A Minibinder on a Bacterial Cytidylyltransferase, Followed Mutation by Mutation

The target is ethanolamine-phosphate cytidylyltransferase from Pseudomonadota, an enzyme that joins phosphoethanolamine to a cytidine nucleotide on the route to phosphatidylethanolamine. The chain used here may be only one domain of it.

Target sequence: MGEAEPAQPVWIYVDVVCDLFHHGHVEFFRRARALGDRLVVGLVSDADVASYKPPPILSFAERRAVLQSCRHVDRVLDTPAPLHCTRAFLDQIGAHYVCHGDDMSEEHLLFWYGDLARTGGLRKVPYTTTISSREIVSRVVQRYMAGTLREG

The site is a mixed surface. Target residues Tyr52, Leu83, Phe111 and Trp112 offer greasy and aromatic area, His108 lies on a helix beside them, and Phe28, His100 and Tyr127 line a further patch. Charge is scattered among these: Asp15 is negative, while Lys53 and Arg134 are positive.

The binder is a minibinder of 73 residues. Two stretches of it meet the target: a loop around residues 36 to 38, and the end of its fourth helix with the short tail that follows, residues 64 to 73. Near its start, Phe3 also rests on target His108 and Phe111.

Starting design: SSFLSEESDRRIESLLDPENREAFRALVERSKHRPFPFITHEDIDENLPDLDPEARAKVFAILDEEADRSGPV

Predicted structure:
Amino acid sequence: MGEAEPAQPVWIYVDVVCDLFHHGHVEFFRRARALGDRLVVGLVSDADVASYKPPPILSFAERRAVLQSCRHVDRVLDTPAPLHCTRAFLDQIGAHYVCHGDDMSEEHLLFWYGDLARTGGLRKVPYTTTISSREIVSRVVQRYMAGTLREG
Amino acid sequence: SSFLSEESDRRIESLLDPENREAFRALVERSKHRPFPFITHEDIDENLPDLDPEARAKVFAILDEEADRSGPV
Repeated sequence: MGEAEPAQPVWIYVDVVCDLFHHGHVEFFRRARALGDRLVVGLVSDADVASYKPPPILSFAERRAVLQSCRHVDRVLDTPAPLHCTRAFLDQIGAHYVCHGDDMSEEHLLFWYGDLARTGGLRKVPYTTTISSREIVSRVVQRYMAGTLREG
Repeated sequence: SSFLSEESDRRIESLLDPENREAFRALVERSKHRPFPFITHEDIDENLPDLDPEARAKVFAILDEEADRSGPV
């Protein structure tokens, strides 16, 4: 056996909003990273989030700072995630696969991930959580209305 | 294609009177031809401007639930 170059790490890419960071995000990152050796995260801009759901509560900078401290995240992109993840984009950032939770329909997967979904560039992991940004906001509002949000 | 699931469509329509239901169905059909075929809160306010506040809040909640399943987390 001749001299072999060391195997290059397999990089997994995810694009996320990660508003009001919670354990569901942590588990998603852990599972996505486990598909390969390293995890790179792209953070969706406020404007792009607003194109399909209400704008984030936390700013882009606040959300990015949390991701940079997550132990399962090896790299956070310097610029916002593109709205559509393509093969060309993955090649540009040095990632091998894009990963998403298994809670998205095939139509939505094709919309966001196009050829990657059809050609084996997409991986799925379980994404089940009892918490979401909507649920966190709902709890805050309910406590405010009931007079139990603030302590004396 | 429509990004609103059949269940979400049914739930929203069940909250609407016949006139608003027709307006909503027309909006859904038009949305299929847009680059981003998602139905937003603004779409509802523009196309169903006389929707009562309770129905509006419920429609928005259904759209937000759909959106959570429709893009990056």

Both the structures and the effects of the sequence changes were worked out by a structure prediction model, not measured in the laboratory. Each variant below was compared with the baseline, meaning the best design up to that point.

The first variant was Ser70Glu + Val73Ile, and it is predicted to be helpful, so it became the baseline. Residue 70 sits on the last helix. As Ser it touched target His108, and its backbone hydrogen-bonded to Trp112; as Glu it kept the His108 contact and hydrogen-bonded to both residues. Residue 73 ends the chain. Ile there still lay against Phe28 and Tyr127 and also reached His100, although one of two backbone hydrogen bonds, that to Val17, was lost. A longer acidic side chain beside His108 and a larger greasy one beside Phe28 both seem suitable, but the pair was changed together and the gain cannot be divided.

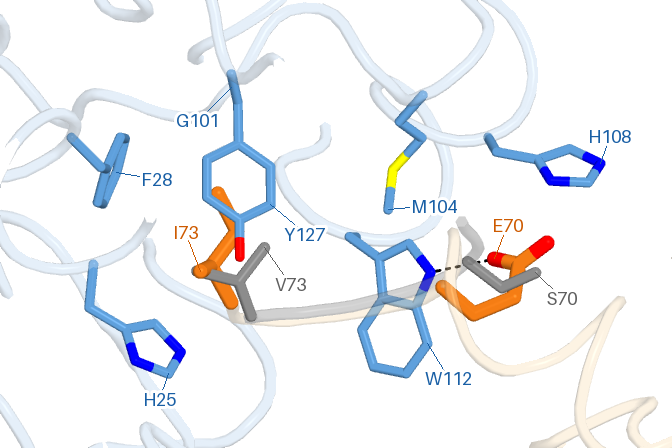
Ser70Glu and Val73Ile, with the old side chains in gray, the new ones in orange and target residues His25, Phe28, Gly101, Met104, His108, Trp112 and Tyr127 in blue. Each close-up shows one of several predicted models, with close polar atoms joined by dashes; the text follows the consensus of the predictions, so the two can differ.

Next came Glu70Ala, which is expected to be a weaker binder, so the baseline stood. Ala70 still touched target His108, and its backbone hydrogen-bonded to Trp112, but the side-chain hydrogen bonding of Glu was gone. Elsewhere, Pro72 gained contacts with Tyr52 and Lys53 while Phe36 and Ile73 lost some. The likeliest reason is that Ala has no polar group to offer His108.

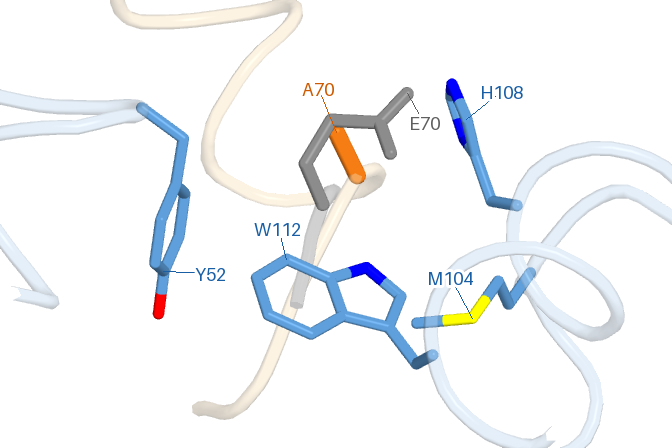
Glu70Ala, shown with target residues Tyr52, Met104, His108 and Trp112.

The same position was changed again in Glu70Pro. This mutation is predicted to be severely harmful, and the baseline was kept. The model could not place the altered binder reliably, so there are no new contacts to compare with the hydrogen bonds Glu70 had made to His108 and Trp112. Proline is a poor fit within most helices, which may be the cause here.

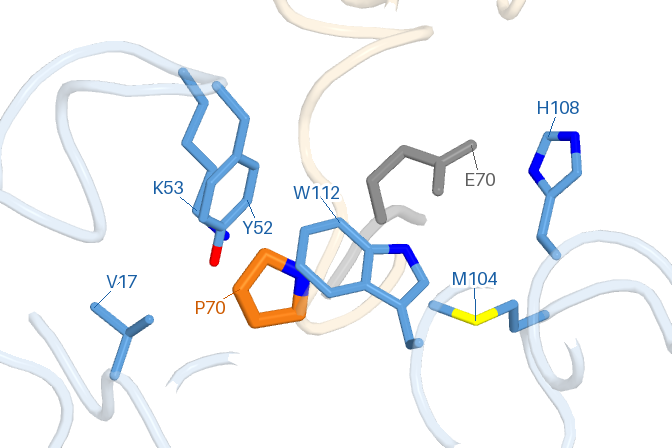
Glu70Pro, laid onto the pose of the earlier design, with target residues Val17, Tyr52, Lys53, Met104, His108 and Trp112.

Glu70Gln altered the side chain far less, since Gln is nearly the same size as Glu but carries no charge. It is nonetheless expected to be a weaker binder than the baseline, which remained in place. Its pose was also unreliable, so its contacts cannot be read. Given the close match in size, the lost negative charge is a reasonable suspect.

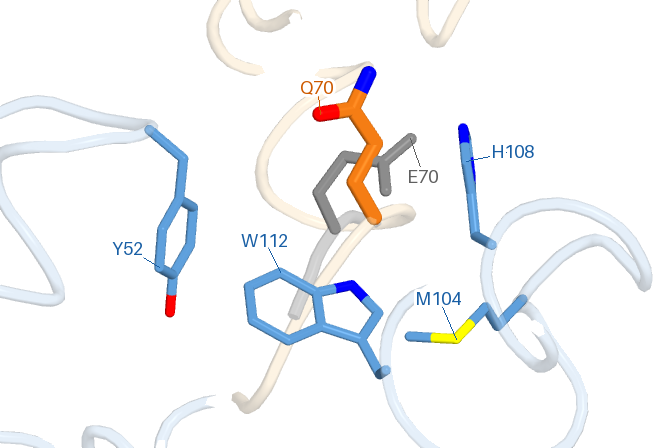
Glu70Gln, shown with target residues Tyr52, Met104, His108 and Trp112.

Pro35Lys + Glu70Asn paired a loop mutation with another change on the helix. The variant is predicted to be harmful, and the baseline did not change. Residue 35 made only slight contact with target Phe111, before and after. Asn70 still touched His108 and kept a backbone hydrogen bond to Trp112, but its side chain formed no hydrogen bond. Asn is shorter than Glu and uncharged, which may have counted against it, though the part played by Lys35 cannot be separated out.

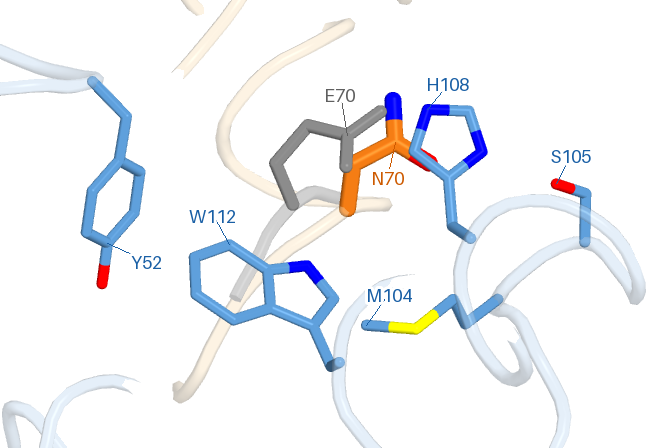
Glu70Asn, shown with target residues Tyr52, Met104, Ser105, His108 and Trp112.

In Phe38Ala + Glu65Trp, one mutation fell in the binder's loop and the other on its last helix. Together they are expected to make a weaker binder, and the baseline was retained. Phe38 had lain against target Tyr52, Phe111 and Trp112; Ala38 kept only a faint contact with Tyr52. Trp65, by contrast, gained fuller contact with Arg134 than Glu65 had. The loss of an aromatic ring from an aromatic patch is a plausible cause, but neither mutation was tested alone here.

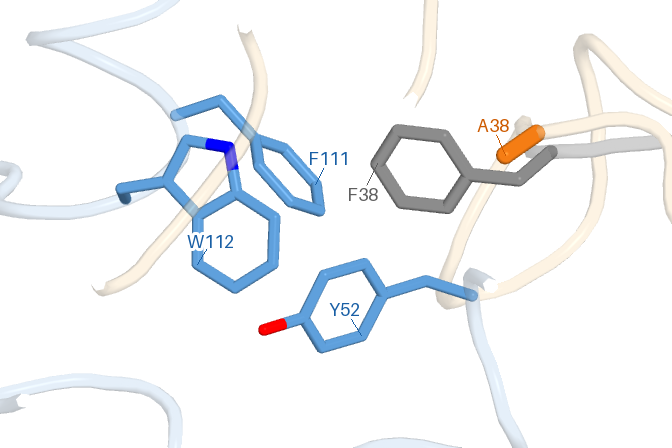
Phe38Ala, shown with target residues Tyr52, Phe111 and Trp112.

Pro72Asn changed the tail just after the last helix. It is predicted to be severely harmful, so the baseline carried on. Pro72 had nestled among target residues Asp15, Val16, Val44 and Trp112. No dependable placement was found for the Asn variant. Asn is polar and lacks proline's greasy ring, which may suit this partly nonpolar pocket less well.

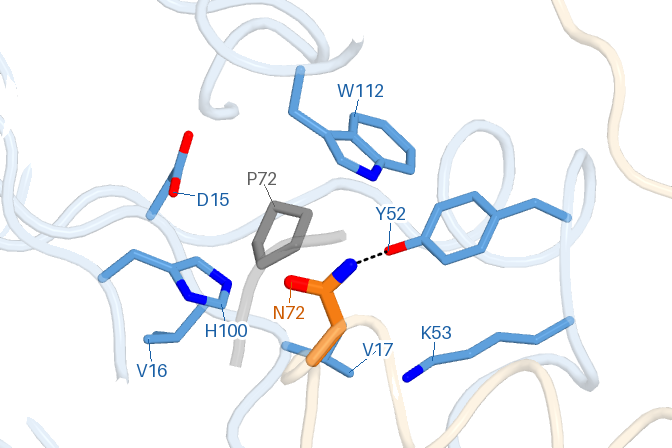
Pro72Asn, shown with target residues Asp15, Val16, Val17, Tyr52, Lys53, His100 and Trp112.

Pro72Arg put a long, positively charged side chain at the same place. It too is expected to be a weaker binder, and the baseline was unchanged. Once more the pose could not be trusted, so what became of the contacts with Asp15, Val16, Val44 and Trp112 is unknown. Arg is much bulkier than Pro, but whether size was the trouble remains open.

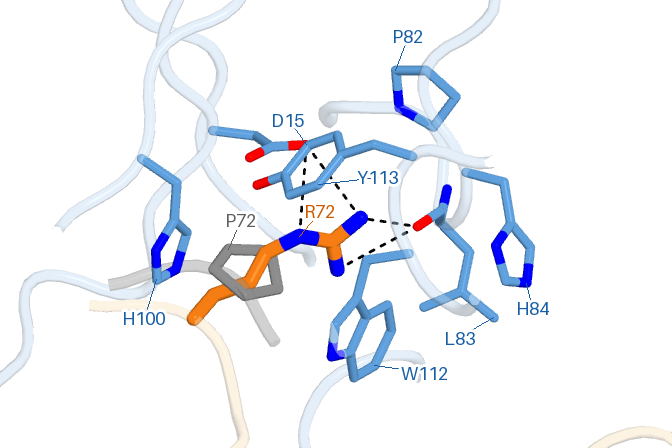
Pro72Arg, shown with target residues Asp15, Pro82, Leu83, His84, His100, Trp112 and Tyr113.

With Glu70Trp, the acidic residue on the helix gave way to the largest aromatic one. The variant is predicted to be severely harmful, and the baseline held. Its placement was unreliable, leaving nothing to set against the hydrogen bonds of Glu70. Trp is bulky and has no negative charge, and either property could explain a poor match beside target His108.

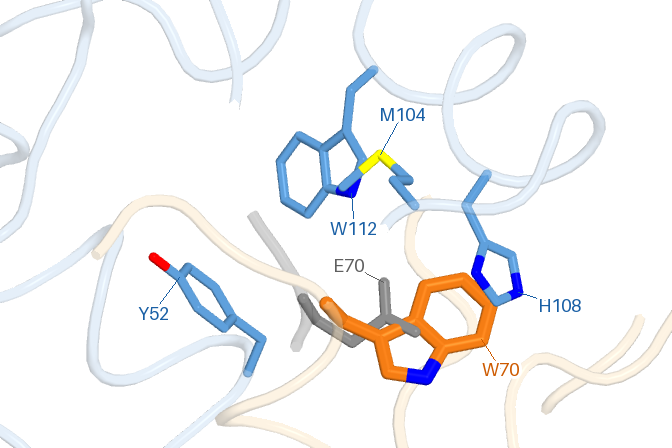
Glu70Trp, shown with target residues Tyr52, Met104, His108 and Trp112.

Gly71Ala added a single methyl group where the helix gives way to the tail. Small as it was, the mutation is expected to give a far weaker binder, so the baseline stayed. Gly71 had made a backbone hydrogen bond to target His100; with Ala the model reached no trustworthy pose. Gly is the smallest and most flexible residue, and this spot may need one or both of those qualities.

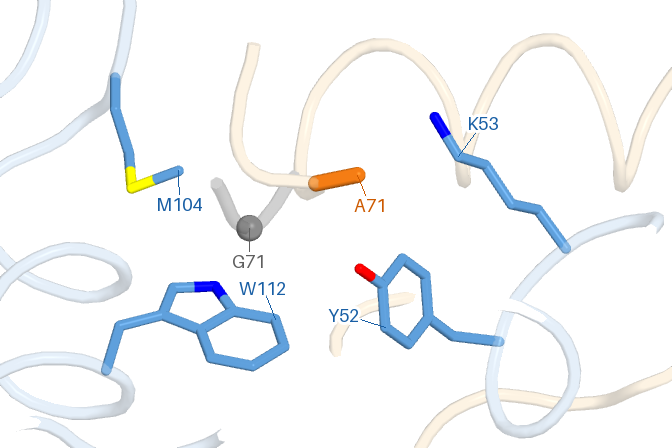
Gly71Ala, shown with target residues Tyr52, Lys53, Met104 and Trp112.

Phe38Tyr + Ile73Ala changed the loop and the end of the chain at once. The pair is predicted to be severely harmful, and the baseline was kept. Before the change, Phe38 lay on target Tyr52, Phe111 and Trp112, while Ile73 covered Phe28, His100 and Tyr127. Neither new residue could be placed with confidence. Ala offers much less greasy surface than Ile, which may have mattered, but the added hydroxyl of Tyr38 could equally have contributed.

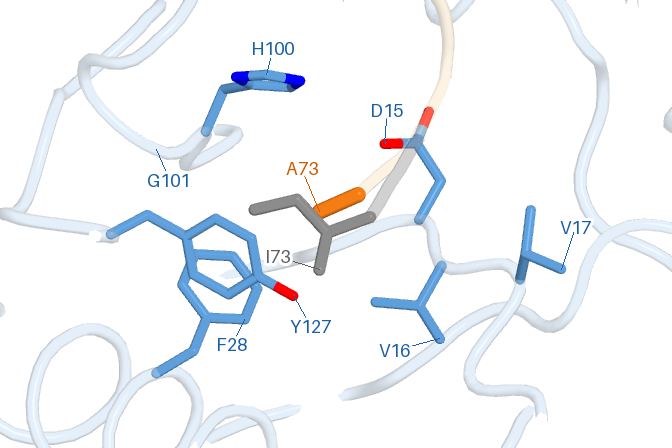
Ile73Ala, shown with target residues Asp15, Val16, Val17, Phe28, His100, Gly101 and Tyr127.

Glu65Val, on the last helix, is predicted to be harmless: it came out level with the baseline, which was not replaced. Glu65 had only grazed target Arg134, and Val65 did the same. A residue with so little contact probably has little influence on binding, whether charged or greasy.

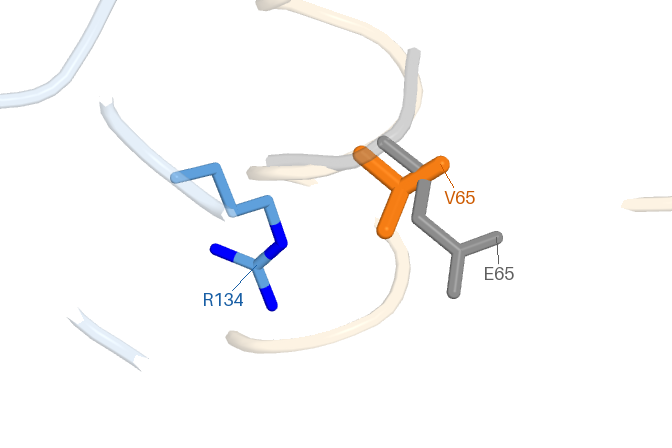
Glu65Val, shown with target residue Arg134.

Asp64Glu + Glu70Leu placed two mutations on the last helix. The variant is expected to be a far weaker binder, and the baseline remained. Asp64 had touched target Pro54, and Glu70 had hydrogen-bonded to His108 and Trp112; the new pose was too uncertain to show what replaced these contacts. Leu is close to Glu in size but can neither carry charge nor form side-chain hydrogen bonds, a likely handicap, though Glu64 may have had a share.

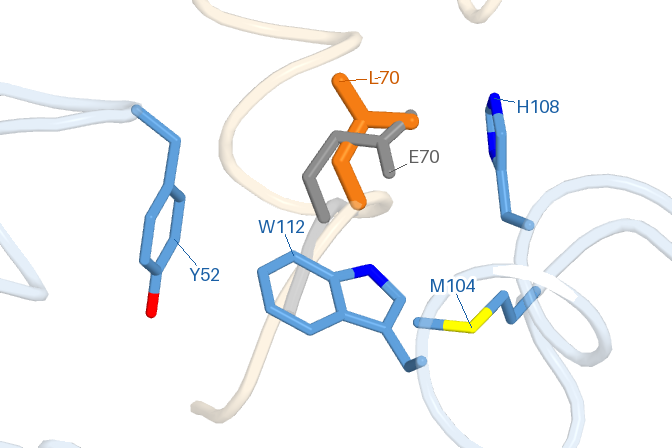
Glu70Leu, shown with target residues Tyr52, Met104, His108 and Trp112.

Asp68Glu lengthened an acidic side chain by one carbon. It is predicted to be harmless, no better and no worse than the baseline, which was left as it was. Asp68 had formed a salt bridge with target Arg134. Glu68 kept that salt bridge and added a hydrogen bond to Ser132. The negative charge facing Arg134 was preserved, which probably explains why so little changed.

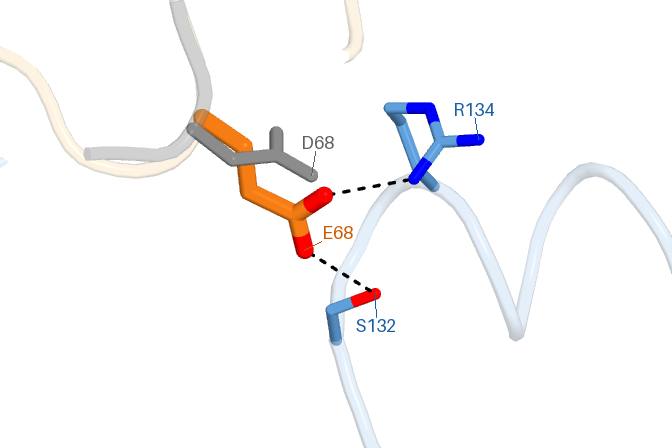
Asp68Glu, shown with target residues Ser132 and Arg134.

Pro72Lys returned to the tail. This mutation is predicted to be helpful, and it was carried forward as the new baseline. Lys72 kept proline's contacts with target Asp15, Val16, Val44 and Trp112. It added a salt bridge with Asp15, side-chain hydrogen bonds to Tyr113 and to the backbone of Leu83, and a backbone hydrogen bond to Tyr52. Nearby, Asp68 gained a salt bridge with Lys53, while Glu70 lost its hydrogen bond to Trp112. Pairing a positive side chain with Asp15 probably helped, but Arg had fared poorly here, so charge alone is not enough.

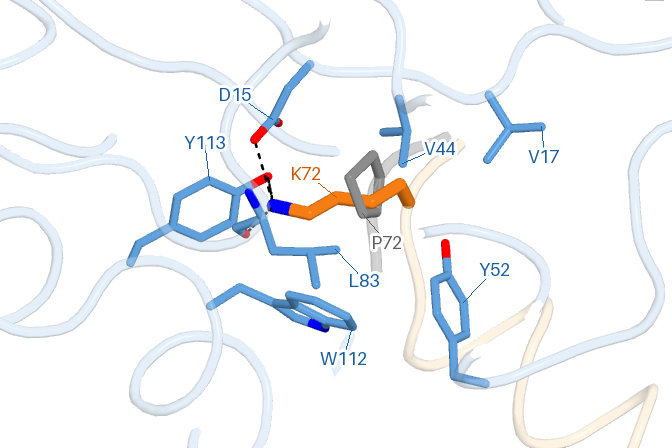
Pro72Lys, shown with target residues Asp15, Val17, Val44, Tyr52, Leu83, Trp112 and Tyr113.

Phe36Ile swapped an aromatic residue for a smaller greasy one in the binder's loop. It is expected to be a stronger binder and became the baseline. The contacts do not explain this. Phe36 had touched target Ser51, Tyr52, Leu83, Phe111 and Trp112, whereas Ile36 kept only Tyr52, Leu83 and Phe111. Ser1 also lost its hydrogen bond to Glu107, and Phe38 its contact with Phe111; the one gain was Thr40 against Tyr52. Ile does remain greasy, as this surface seems to favor.

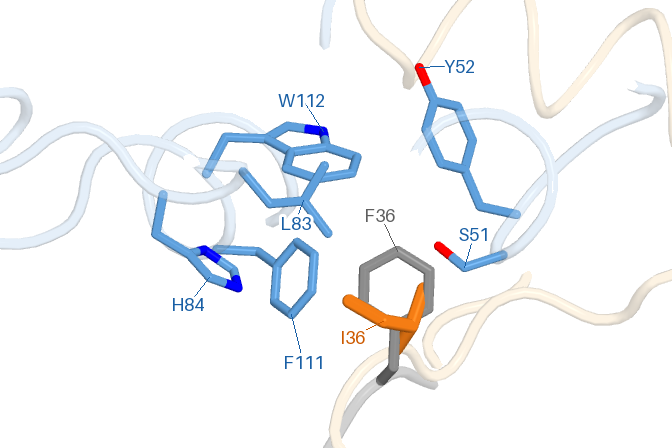
Phe36Ile, shown with target residues Ser51, Tyr52, Leu83, His84, Phe111 and Trp112.

Thr40Glu, a little further along the loop, is predicted to be harmful, so the baseline was not replaced. Glu40 still lay against target Tyr52, as Thr40 had, and the only loss was a contact between Asp64 and Arg134. That is a thin explanation. A charged group beside an aromatic ring may be less welcome than the smaller, neutral Thr.

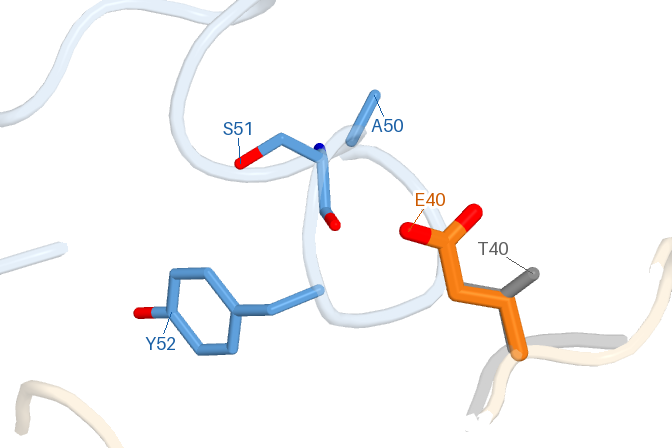
Thr40Glu, shown with target residues Ala50, Ser51 and Tyr52.

Phe3Tyr + Lys72His joined a mutation near the start of the binder to one in its tail. The variant is expected to be a far weaker binder, and the baseline stood. Tyr3 still touched target His108 and Phe111 but lost the backbone hydrogen bond to His108. His72 kept many contacts, including a hydrogen bond to the backbone of Leu83, yet lost the salt bridge with Asp15 and the hydrogen bond to Tyr113. His is a weaker carrier of positive charge than Lys, a possible reason, but the effect of Tyr3 cannot be told apart from it.

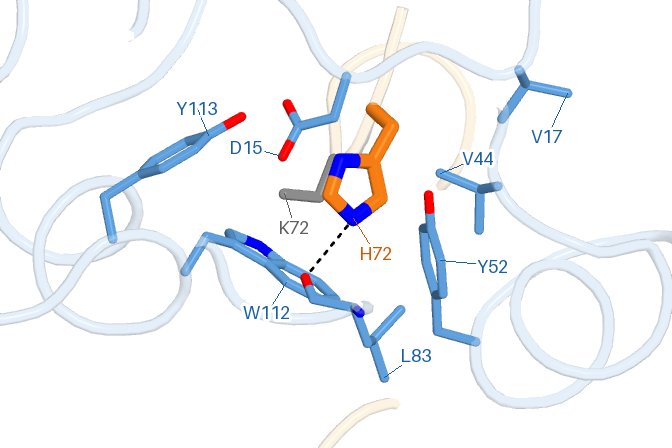
Lys72His, shown with target residues Asp15, Val17, Val44, Tyr52, Leu83, Trp112 and Tyr113.

The best design was therefore the one that carried Ser70Glu, Val73Ile, Pro72Lys and Phe36Ile, and it is predicted to be a far stronger binder than the starting design.

Final design: SSFLSEESDRRIESLLDPENREAFRALVERSKHRPIPFITHEDIDENLPDLDPEARAKVFAILDEEADREGKI

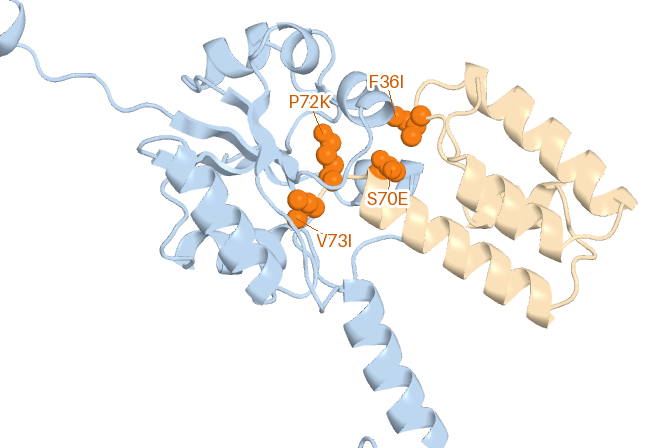
The whole final complex, with the target in pale blue, the binder in pale orange and the side chains that differ from the start as orange spheres.

What does this target want from a binder? The predictions place much of the interface on the end of the last helix and the tail. At position 70, beside target His108, they favor Glu. Ala, Gln, Pro and Trp were all predicted to be worse, as were Asn and Leu in paired variants, so both negative charge and side-chain length appear to matter. At position 68 an acidic residue facing Arg134 is favored, and Asp and Glu serve equally well. Position 71 should stay Gly, since even Ala was predicted to be costly.

At position 72, Lys is favored near Asp15. Pro was workable, but Asn and Arg were predicted to be worse, and so was His when paired with Phe3Tyr. At position 73 a greasy side chain such as Ile seems to suit Phe28 and Tyr127, though every test there came with a second mutation. In the loop, Ile was preferred to Phe at position 36, against Tyr52, Leu83 and Phe111. Phe38 is best left alone, with the same caution, because both of its replacements were tested in pairs. Position 40 favors Thr over Glu. Position 65 appears free to vary between Glu and Val.

The things to avoid, then, are uncharged or bulky replacements for Glu70, any side chain at Gly71, and the assumption that one positive residue can stand in for another at position 72. Nor is a longer list of contacts a sure guide: Phe36Ile made fewer and was still predicted to be better.